# Minibinder variants against 5-formyltetrahydrofolate cyclo-ligase

The target is 5-formyltetrahydrofolate cyclo-ligase from Actinomycetes.

Target sequence: MATATKSAWRRRISTARRLVTDEQHRAEARMLRSHLEAVVTPGSTVCAYVPVGSEPCTVDMLNELLQFADRVLLPVARITHDEEPLPLLWGRYCAGELITGLWGLKEPPEPWLPESALAEAELVLLPALAVDRRGTRLGRGSGFYDRSLGFRDPQSRLVAIVRDSELVDELPSEPHDVPMTHALTPGRGLVTLPTRE

Starting binder sequence: HESEKQKQLKEIKREALRPVRILQENFEKFIQKQMREHKDGEMQEALEELREAFREVIFFLREDLFDFFEEKDEKFAREQ

A model of the two together, with the target as the first chain:
């Protein structure tokens, strides 16, 4: 597996995620939510995301973040006329206030903040298919986050939310990839990357 | 620096994504029509579930298409 391509890894993880039952998904979401108080600095700005389908976590994560953070910012996806992804914009989350955006995605209502609002967050929670021990993140193919992470505060914590089995030993990486500083998993909670083992 | 193959691949990608966009637009219109015509509460809930299921499928279809085209673009870049 050390020689597997990104595409092979994406196929493997996606196949495994289709086997996750609703009961397992709910149990994992409860465990992930239980870790958030220790992850969020009270009074801070947090960039998060709205989980889709079988992705670990549920929208309840966002309401839990509001218990601790001053602001929770959520991504707004845009594409060019040529159907190419643009860097993410951000919008403030208020409980129960999501609209339908690009491609049916659930997004925050206007007003929206520029791409550079990502720099205001001390904590950035990211979706990922997998993350490795060095902090390499494997995302999906659209690349919205890859186009956006350059706007971050370099001192922010970048936390990939993955299942326990999705924190892996090694993923293929590129020299310009932005490494994650942590993983958050149901069983292990917050894990600093790179790992010491 | 893009090769001719990479430029051609970008156009094919754009053309492939257009039918997906049209499919979603048509499905959303279909659901809106059904919700107007069937006012029963249980039917409204079922139609909403169908809309969300469709949105999930289309979201992952798009992600798979982007993954495919990214992989091919990287391959063509290495051949240059």
């Amino acid at each position: 597996m050390a020689t597997a391509t990104k595409s092979a890894w994406r196929r493997r993880i996606s196949t495994a995620r289709r086997l996750v039952t609703d009961e397992q998904h709910r149990a994992e979401a409860r465990m992930l939510r239980s870790h958030l108080e220790a992850v969020v600095t009270p009074g801070s700005t947090v960039c998060a995301y709205v989980p889709v389908g079988s992705e670990p976590c549920t929208v309840d994560m966002l309401n839990e973040l509001l218990q601790f953070a001053d602001r929770v910012l959520l991504p707004v996806a845009r594409i060019t006329h040529d159907e190419e992804p643009l860097p993410l914009l951000w919008g403030r989350y208020c409980a129960g206030e999501l609209i339908t955006g690009l491609w049916g995605l659930k997004e925050p209502p206007e007003p929206w903040l520029p791409e550079s609002a990502l720099a205001e967050a001390e904590l950035v929670l990211l979706p990922a298919l997998a993350v490795d021990r060095r902090g390499t993140r494997l995302g999906r193919g659209s690349g919205f986050y890859d186009r956006s992470l350059g706007f971050r505060d370099p001192q922010s914590r970048l936390v990939a939310i993955v299942r326990d089995s999705e924190l892996v030993d090694e993923l293929p990486s590129e020299p310009h990839d932005v490494p994650m500083t942590h993983a958050l998993t149901p069983g292990r909670g917050l894990v600093t990357l790179p790992t010491r083992e | 620096h893009e090769s001719e193959k990479q430029k051609q691949l970008k156009e094919i990608k754009r053309e492939a994504l257009r039918p997906v966009r049209i499919l979603q637009e048509n499905f959303e219109k279909f659901i809106q029509k059904q919700m107007r015509e069937h006012k029963d509460g249980e039917m409204q809930e079922a139609l909403e579930e169908l809309r969300e299921a469709f949105r999930e499928v289309i979201f992952f279809l798009r992600e798979d298409l982007f993954d495919f085209f990214e992989e091919k673009d990287e391959k063509f870049a290495r051949e240059q």

All structures and effects here come from comparing computed predictions, and none has been measured.

1. What is the predicted verdict on swapping the binder's Arg55 to Asn? Neutral. This position on helix 2 rests against the target's Gly104 with either side chain, which suggests that the contact needs neither the length nor the charge of arginine. The starting design remains the parent, the best design so far and the one on which the next round builds.

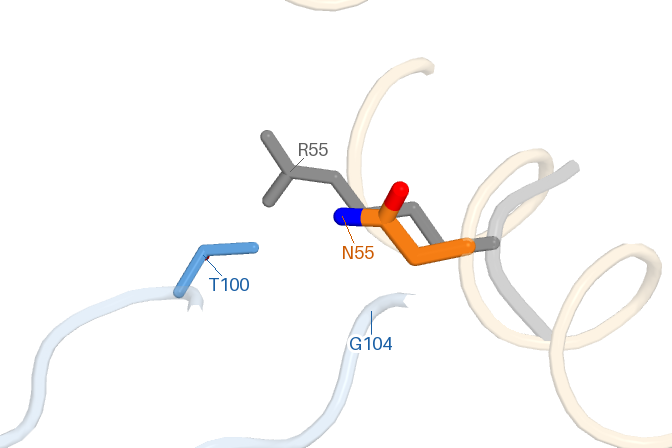
Arg55 to Asn near target Thr100 and Gly104, with the old side chain in gray, the new one in orange and the target's residues in blue. Dashes in these pictures mark polar contacts in a single prediction; the description keeps to bonds found in a majority of the models.

2. Does the variant with Leu17 to Ile, Asp67 to Glu and Glu71 to Met lose predicted affinity? Yes, it does. In the parent, Leu17 on helix 1 touches target Glu83, while on helix 2 Asp67 forms a salt bridge with target Arg10 and Glu71 hydrogen-bonds to target Ser7. Methionine is a poor substitute in such a bond, but the variant cannot be placed reliably on the target, and no single swap can be blamed. All three are dropped.

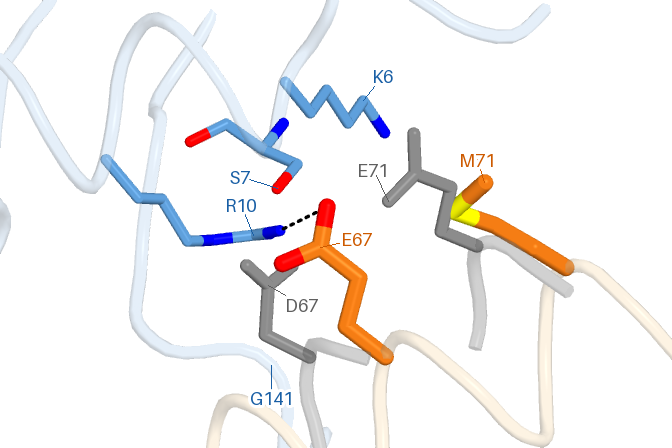
Asp67 to Glu and Glu71 to Met, with target Lys6, Ser7, Arg10 and Gly141.

3. Will Arg14 to Gly, Leu17 to Lys and Arg21 to Glu let the modelled binder engage the target more strongly? No, less strongly. These helix 1 positions face an acidic target loop, where the binder's Arg14 pairs with Asp82, its Arg21 pairs with Glu83, and its Leu17 lies against that same glutamate. Removing both arginines and adding an acid plausibly spoils the charge match, and glycine may loosen the helix. There is no dependable structure to check this against, and the parent stays.

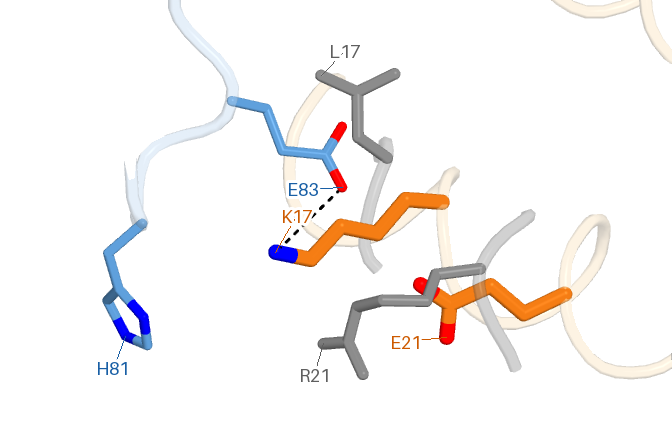
Leu17 to Lys and Arg21 to Glu, with target His81 and Glu83.

4. Does Asp67 to Ile strengthen predicted binding? Yes, and by a wide margin. Aspartate makes a salt bridge with target Arg10, whereas isoleucine lies against both Arg10 and Arg11 of that target helix. Arginine has a hydrocarbon stem beneath its charged tip, which may suit a nonpolar neighbor.

The whole binder also shifts, so the gain may not be purely local. Its Arg14 now touches target Glu83, its Arg18 forms a salt bridge there, and its Leu17 moves from that residue to target Trp103. Binder Lys13 loses its salt bridge with target Glu84, and binder Gln24 its hydrogen bond to the Trp103 backbone. This variant becomes the parent.

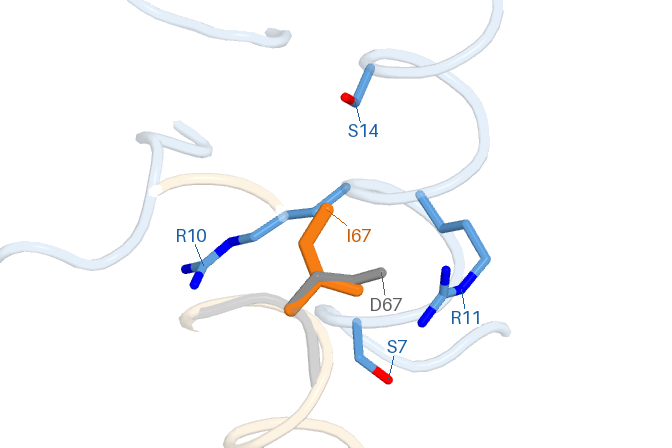
Asp67 to Ile, with the old binder laid onto the new pose beside target Ser7, Arg10, Arg11 and Ser14.

5. Is Glu63 to Asn predicted to be a gain-of-affinity swap? No, it reduces computed affinity. In the parent's new orientation, Glu63 on helix 2 hydrogen-bonds to target Ser14 and forms a salt bridge with target Arg18. The shorter, uncharged asparagine does neither and only grazes target Arg140. The position seems to need reach, negative charge or both, and Glu63 is kept.

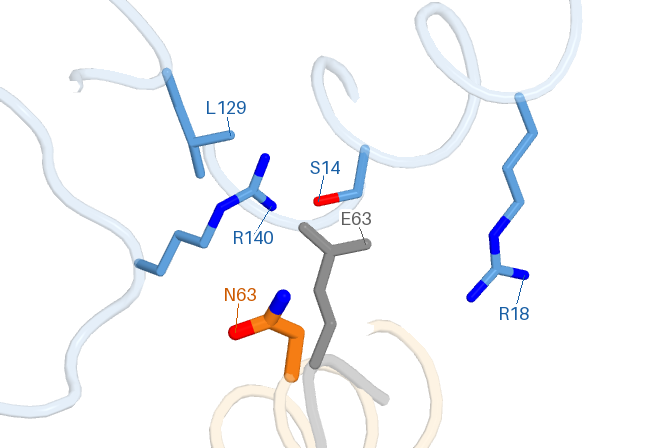
Glu63 to Asn, with target Ser14, Arg18, Leu129 and Arg140.

6. What is the computed verdict on Leu17 to Ala, Asp64 to Ser and Glu71 to Gln together? Strongly detrimental. The parent's Leu17 contacts target Trp103, and its Asp64 and Glu71 form salt bridges with target Arg18 and Arg11, respectively. The variant yields no trustworthy arrangement of the complex. Neutralizing two acids opposite a basic helix is a likely cost, though it cannot be separated from the trimming of Leu17. The parent is unchanged.

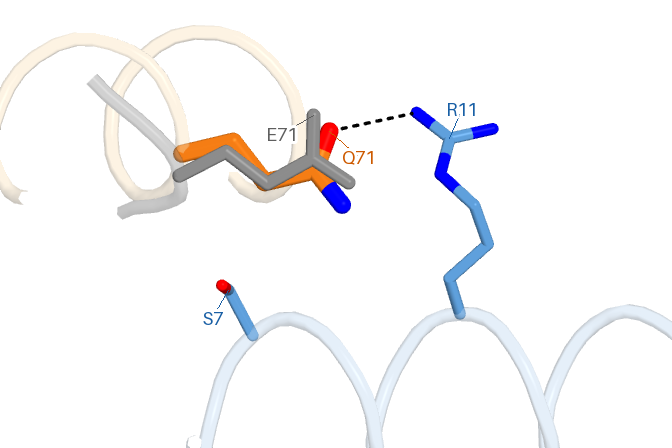
Glu71 to Gln, with target Ser7 and Arg11.

7. Does the Glu28 to Arg variant lose predicted affinity? Yes, a great deal. Glu28 on helix 1 sits against target Thr100, and with arginine there the binder's placement becomes uncertain. The added bulk or reversed charge may be unwelcome beside this strand, but that one contact does not explain so large a drop. The swap is discarded.

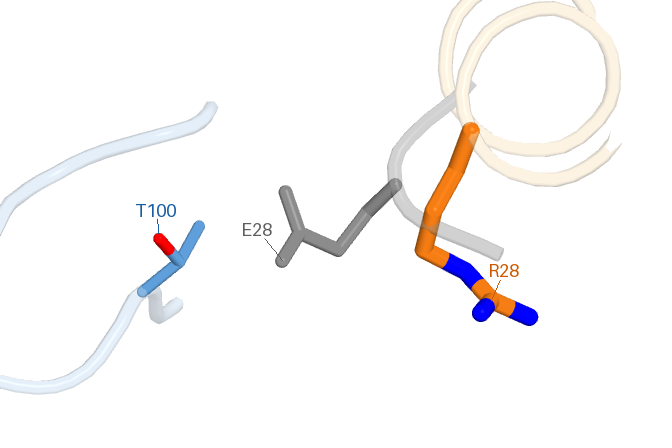
Glu28 to Arg, with target Thr100.

8. Will Arg62 to Gly let the binder engage more strongly in the prediction? No, less strongly. Arg62 on helix 2 leans on target Trp103, while glycine merely brushes that residue and target Arg140. Nearby, binder Arg21 and Gln24 stop packing against Trp103, although Gln24 picks up hydrogen bonds to the target backbone at Gly101 and Trp103. Uncovering the tryptophan ring probably outweighs these bonds, and glycine is also a poor helix former. The parent stands.

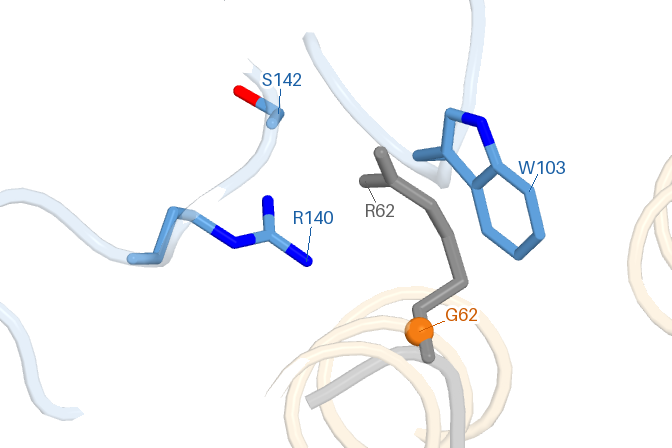
Arg62 to Gly, with target Trp103, Arg140 and Ser142.

9. Does Glu28 to Asn strengthen modelled binding? No, it weakens it. Glutamate's contact with target Thr100 gives way to faint touches on Thr100 and Gly104. Binder Arg55 also loses a hydrogen bond to Thr100, while binder Arg18 gains one to the backbone of target His81. Since both arginine and asparagine do worse here, glutamate's particular length or its negative charge appears to matter, and it stays.

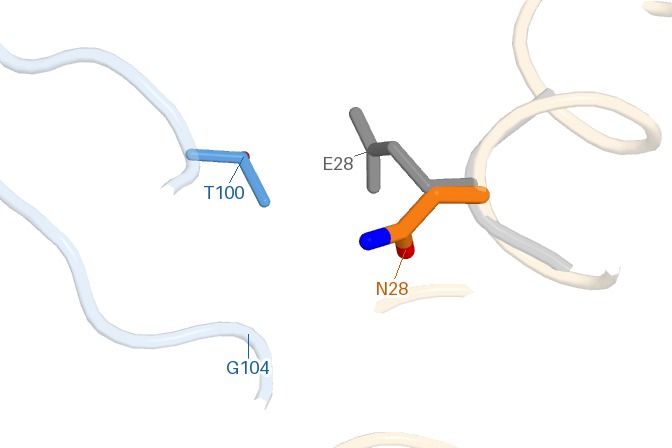
Glu28 to Asn, with target Thr100 and Gly104.

10. Is Arg62 to Leu expected to be a gain-of-affinity swap? Yes, predicted affinity improves. Leucine keeps the contact with target Trp103, and binder Phe66 joins it on the ring as binder Leu17 and Val20 lose touch with it. Read alongside the glycine result, this suggests that arginine's useful feature here is its hydrocarbon portion. Leucine offers similar cover without a positive charge near target Arg140. The variant is the new parent.

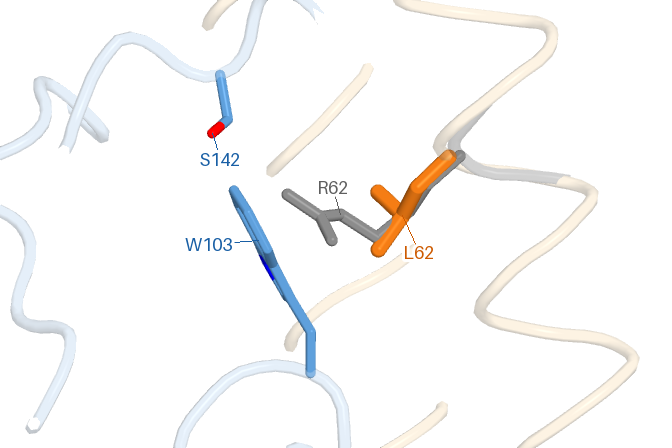
Arg62 to Leu, with target Trp103 and Ser142.

11. What verdict does the prediction give on Gln24 to Ser? Neutral. Gln24 on helix 1 lies against target Trp103 and Gly104. Serine still touches Trp103 and hydrogen-bonds to the Gly104 backbone, but binder Arg21 loses its contact with Trp103. The gain and the loss may simply cancel, and the parent is left as it is.

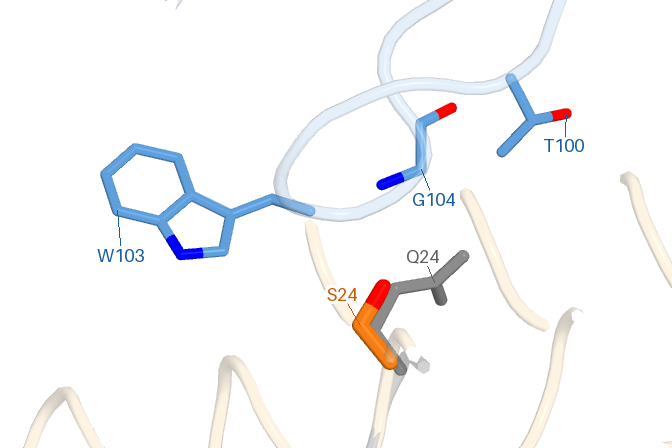
Gln24 to Ser, with target Thr100, Trp103 and Gly104.

12. Does the variant with Arg21 to Tyr, Glu28 to Met and Glu63 to Ala lose computed affinity? Yes, and the loss is large. The parent's Arg21 lies across target Ile79, Leu102 and Trp103 and pairs with target Glu83. Its Glu28 meets target Thr100, and its Glu63 bonds with target Ser14, Arg18 and Arg140. The swaps erase all three charges, and no convincing binding mode emerges. Earlier rounds show that positions 28 and 63 are sensitive, but each swap's share is unknown. None is kept.

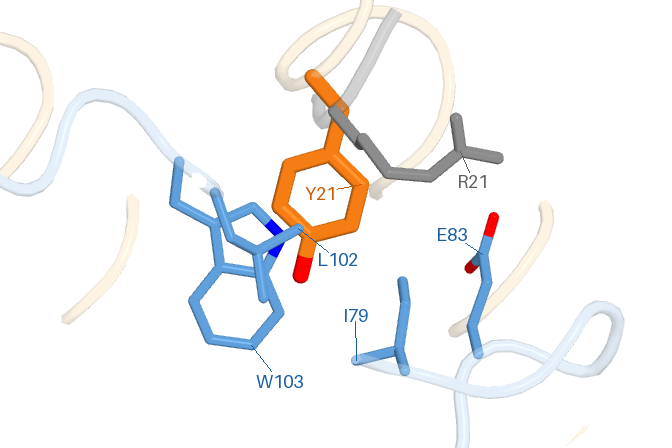
Arg21 to Tyr, with target Ile79, Glu83, Leu102 and Trp103.

13. Will Ile58 to Glu let the modelled binder engage the target more strongly? No, far less strongly. Both side chains reach from helix 2 to target Trp103, so the contacts alone do not account for the result. A likely reason is that a carboxylate pressed against the ring gives up water without finding a charged partner, a cost that isoleucine avoids. Ile58 remains.

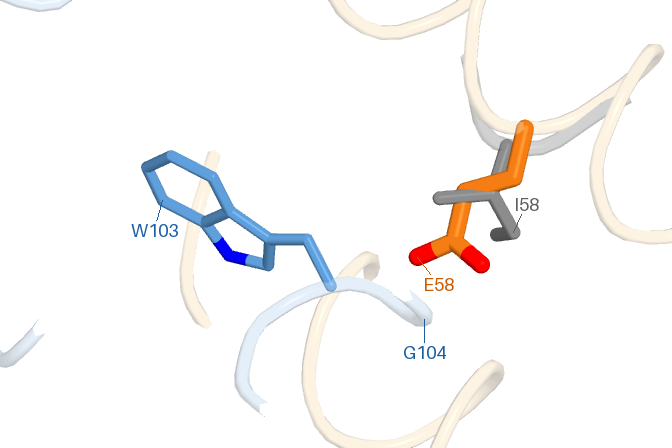
Ile58 to Glu, with target Trp103 and Gly104.

14. Does Phe59 to Glu strengthen predicted binding? No, binding is expected to weaken. Phe59 on helix 2 rests on target Val52 and Arg140. Glutamate trades this packing for a salt bridge with Arg140. Binder Arg55 also loses its hydrogen bonds to target Thr100 and Gly104, along with its close approach to target Lys106. The new charge pair is apparently worth less than the broad aromatic surface, and the parent keeps Phe59.

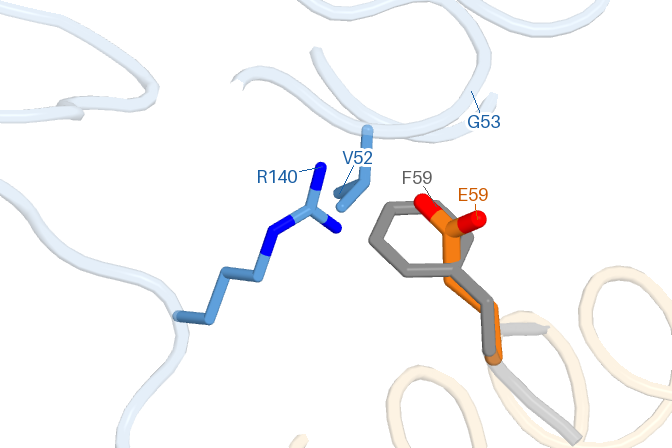
Phe59 to Glu, with target Val52, Gly53 and Arg140.

15. Do Gln24 to Ser, Arg55 to Asn and Glu56 to Leu add up to a gain in affinity? Yes, predicted affinity improves. Ser24 again adds a hydrogen bond to the backbone of target Gly104, and binder Arg21 again leaves target Trp103. Asn55 keeps arginine's bond to the Gly104 backbone and loses the one to target Thr100, but it no longer holds a positive charge beside target Lys106. On helix 2, Glu56 has no consistent partner, and Leu56 only skims target Gly53.

Relief of charge repulsion may help, yet no one swap can be credited. The serine and asparagine were each neutral alone, the latter on an earlier parent, and the leucine is untested alone. All three are carried forward.

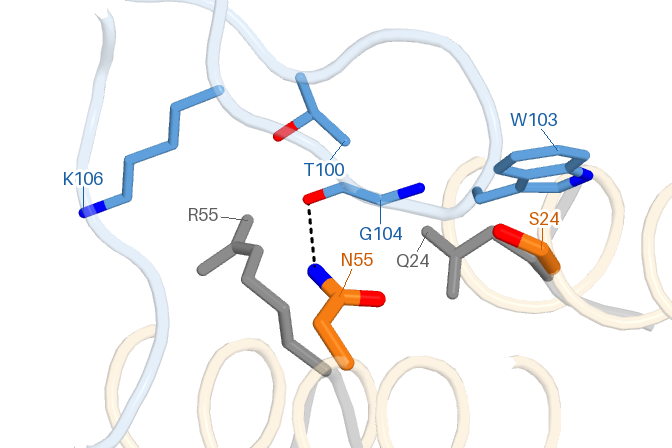
Arg55 to Asn and Gln24 to Ser, with target Thr100, Trp103, Gly104 and Lys106.

The best design overall is the variant from round 15, which combines Gln24 to Ser, Arg55 to Asn, Glu56 to Leu, Arg62 to Leu and Asp67 to Ile. It ranks far above the start, and its interface is predicted with confidence.

Final binder sequence: HESEKQKQLKEIKREALRPVRILSENFEKFIQKQMREHKDGEMQEALEELREAFNLVIFFLLEDLFIFFEEKDEKFAREQ

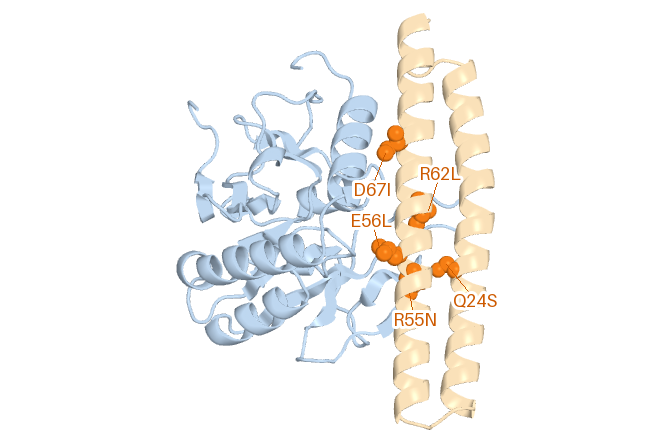
The whole final complex, with the target in pale blue, the binder in pale orange and the side chains that differ from the start as orange spheres.

The predictions favor a binder with nonpolar side chains at the center of its interface. Ile58, Leu62 and Phe66 cover target Trp103, Phe59 lies on target Val52 and Arg140, and Ile67, the source of the largest gain, meets target Arg10 and Arg11. Small polar residues at binder positions 24 and 55 can bond to the backbone of target Gly104, though their benefit appears only in combination with Leu56.

Around this center, the predictions favor complementary charges. Binder Arg14, Arg18 and Arg21 face the target's acidic loop at Asp82 and Glu83, while binder Glu63, Asp64 and Glu71 face the target's Arg18 and Arg11. Of these, only Glu63 is tested by a single swap. Glutamate is also preferred at binder position 28, beside target Thr100. The changes to avoid are an acid at 58 or 59, glycine at 62, arginine or asparagine at 28, asparagine at 63, and combinations that remove several salt bridges at once.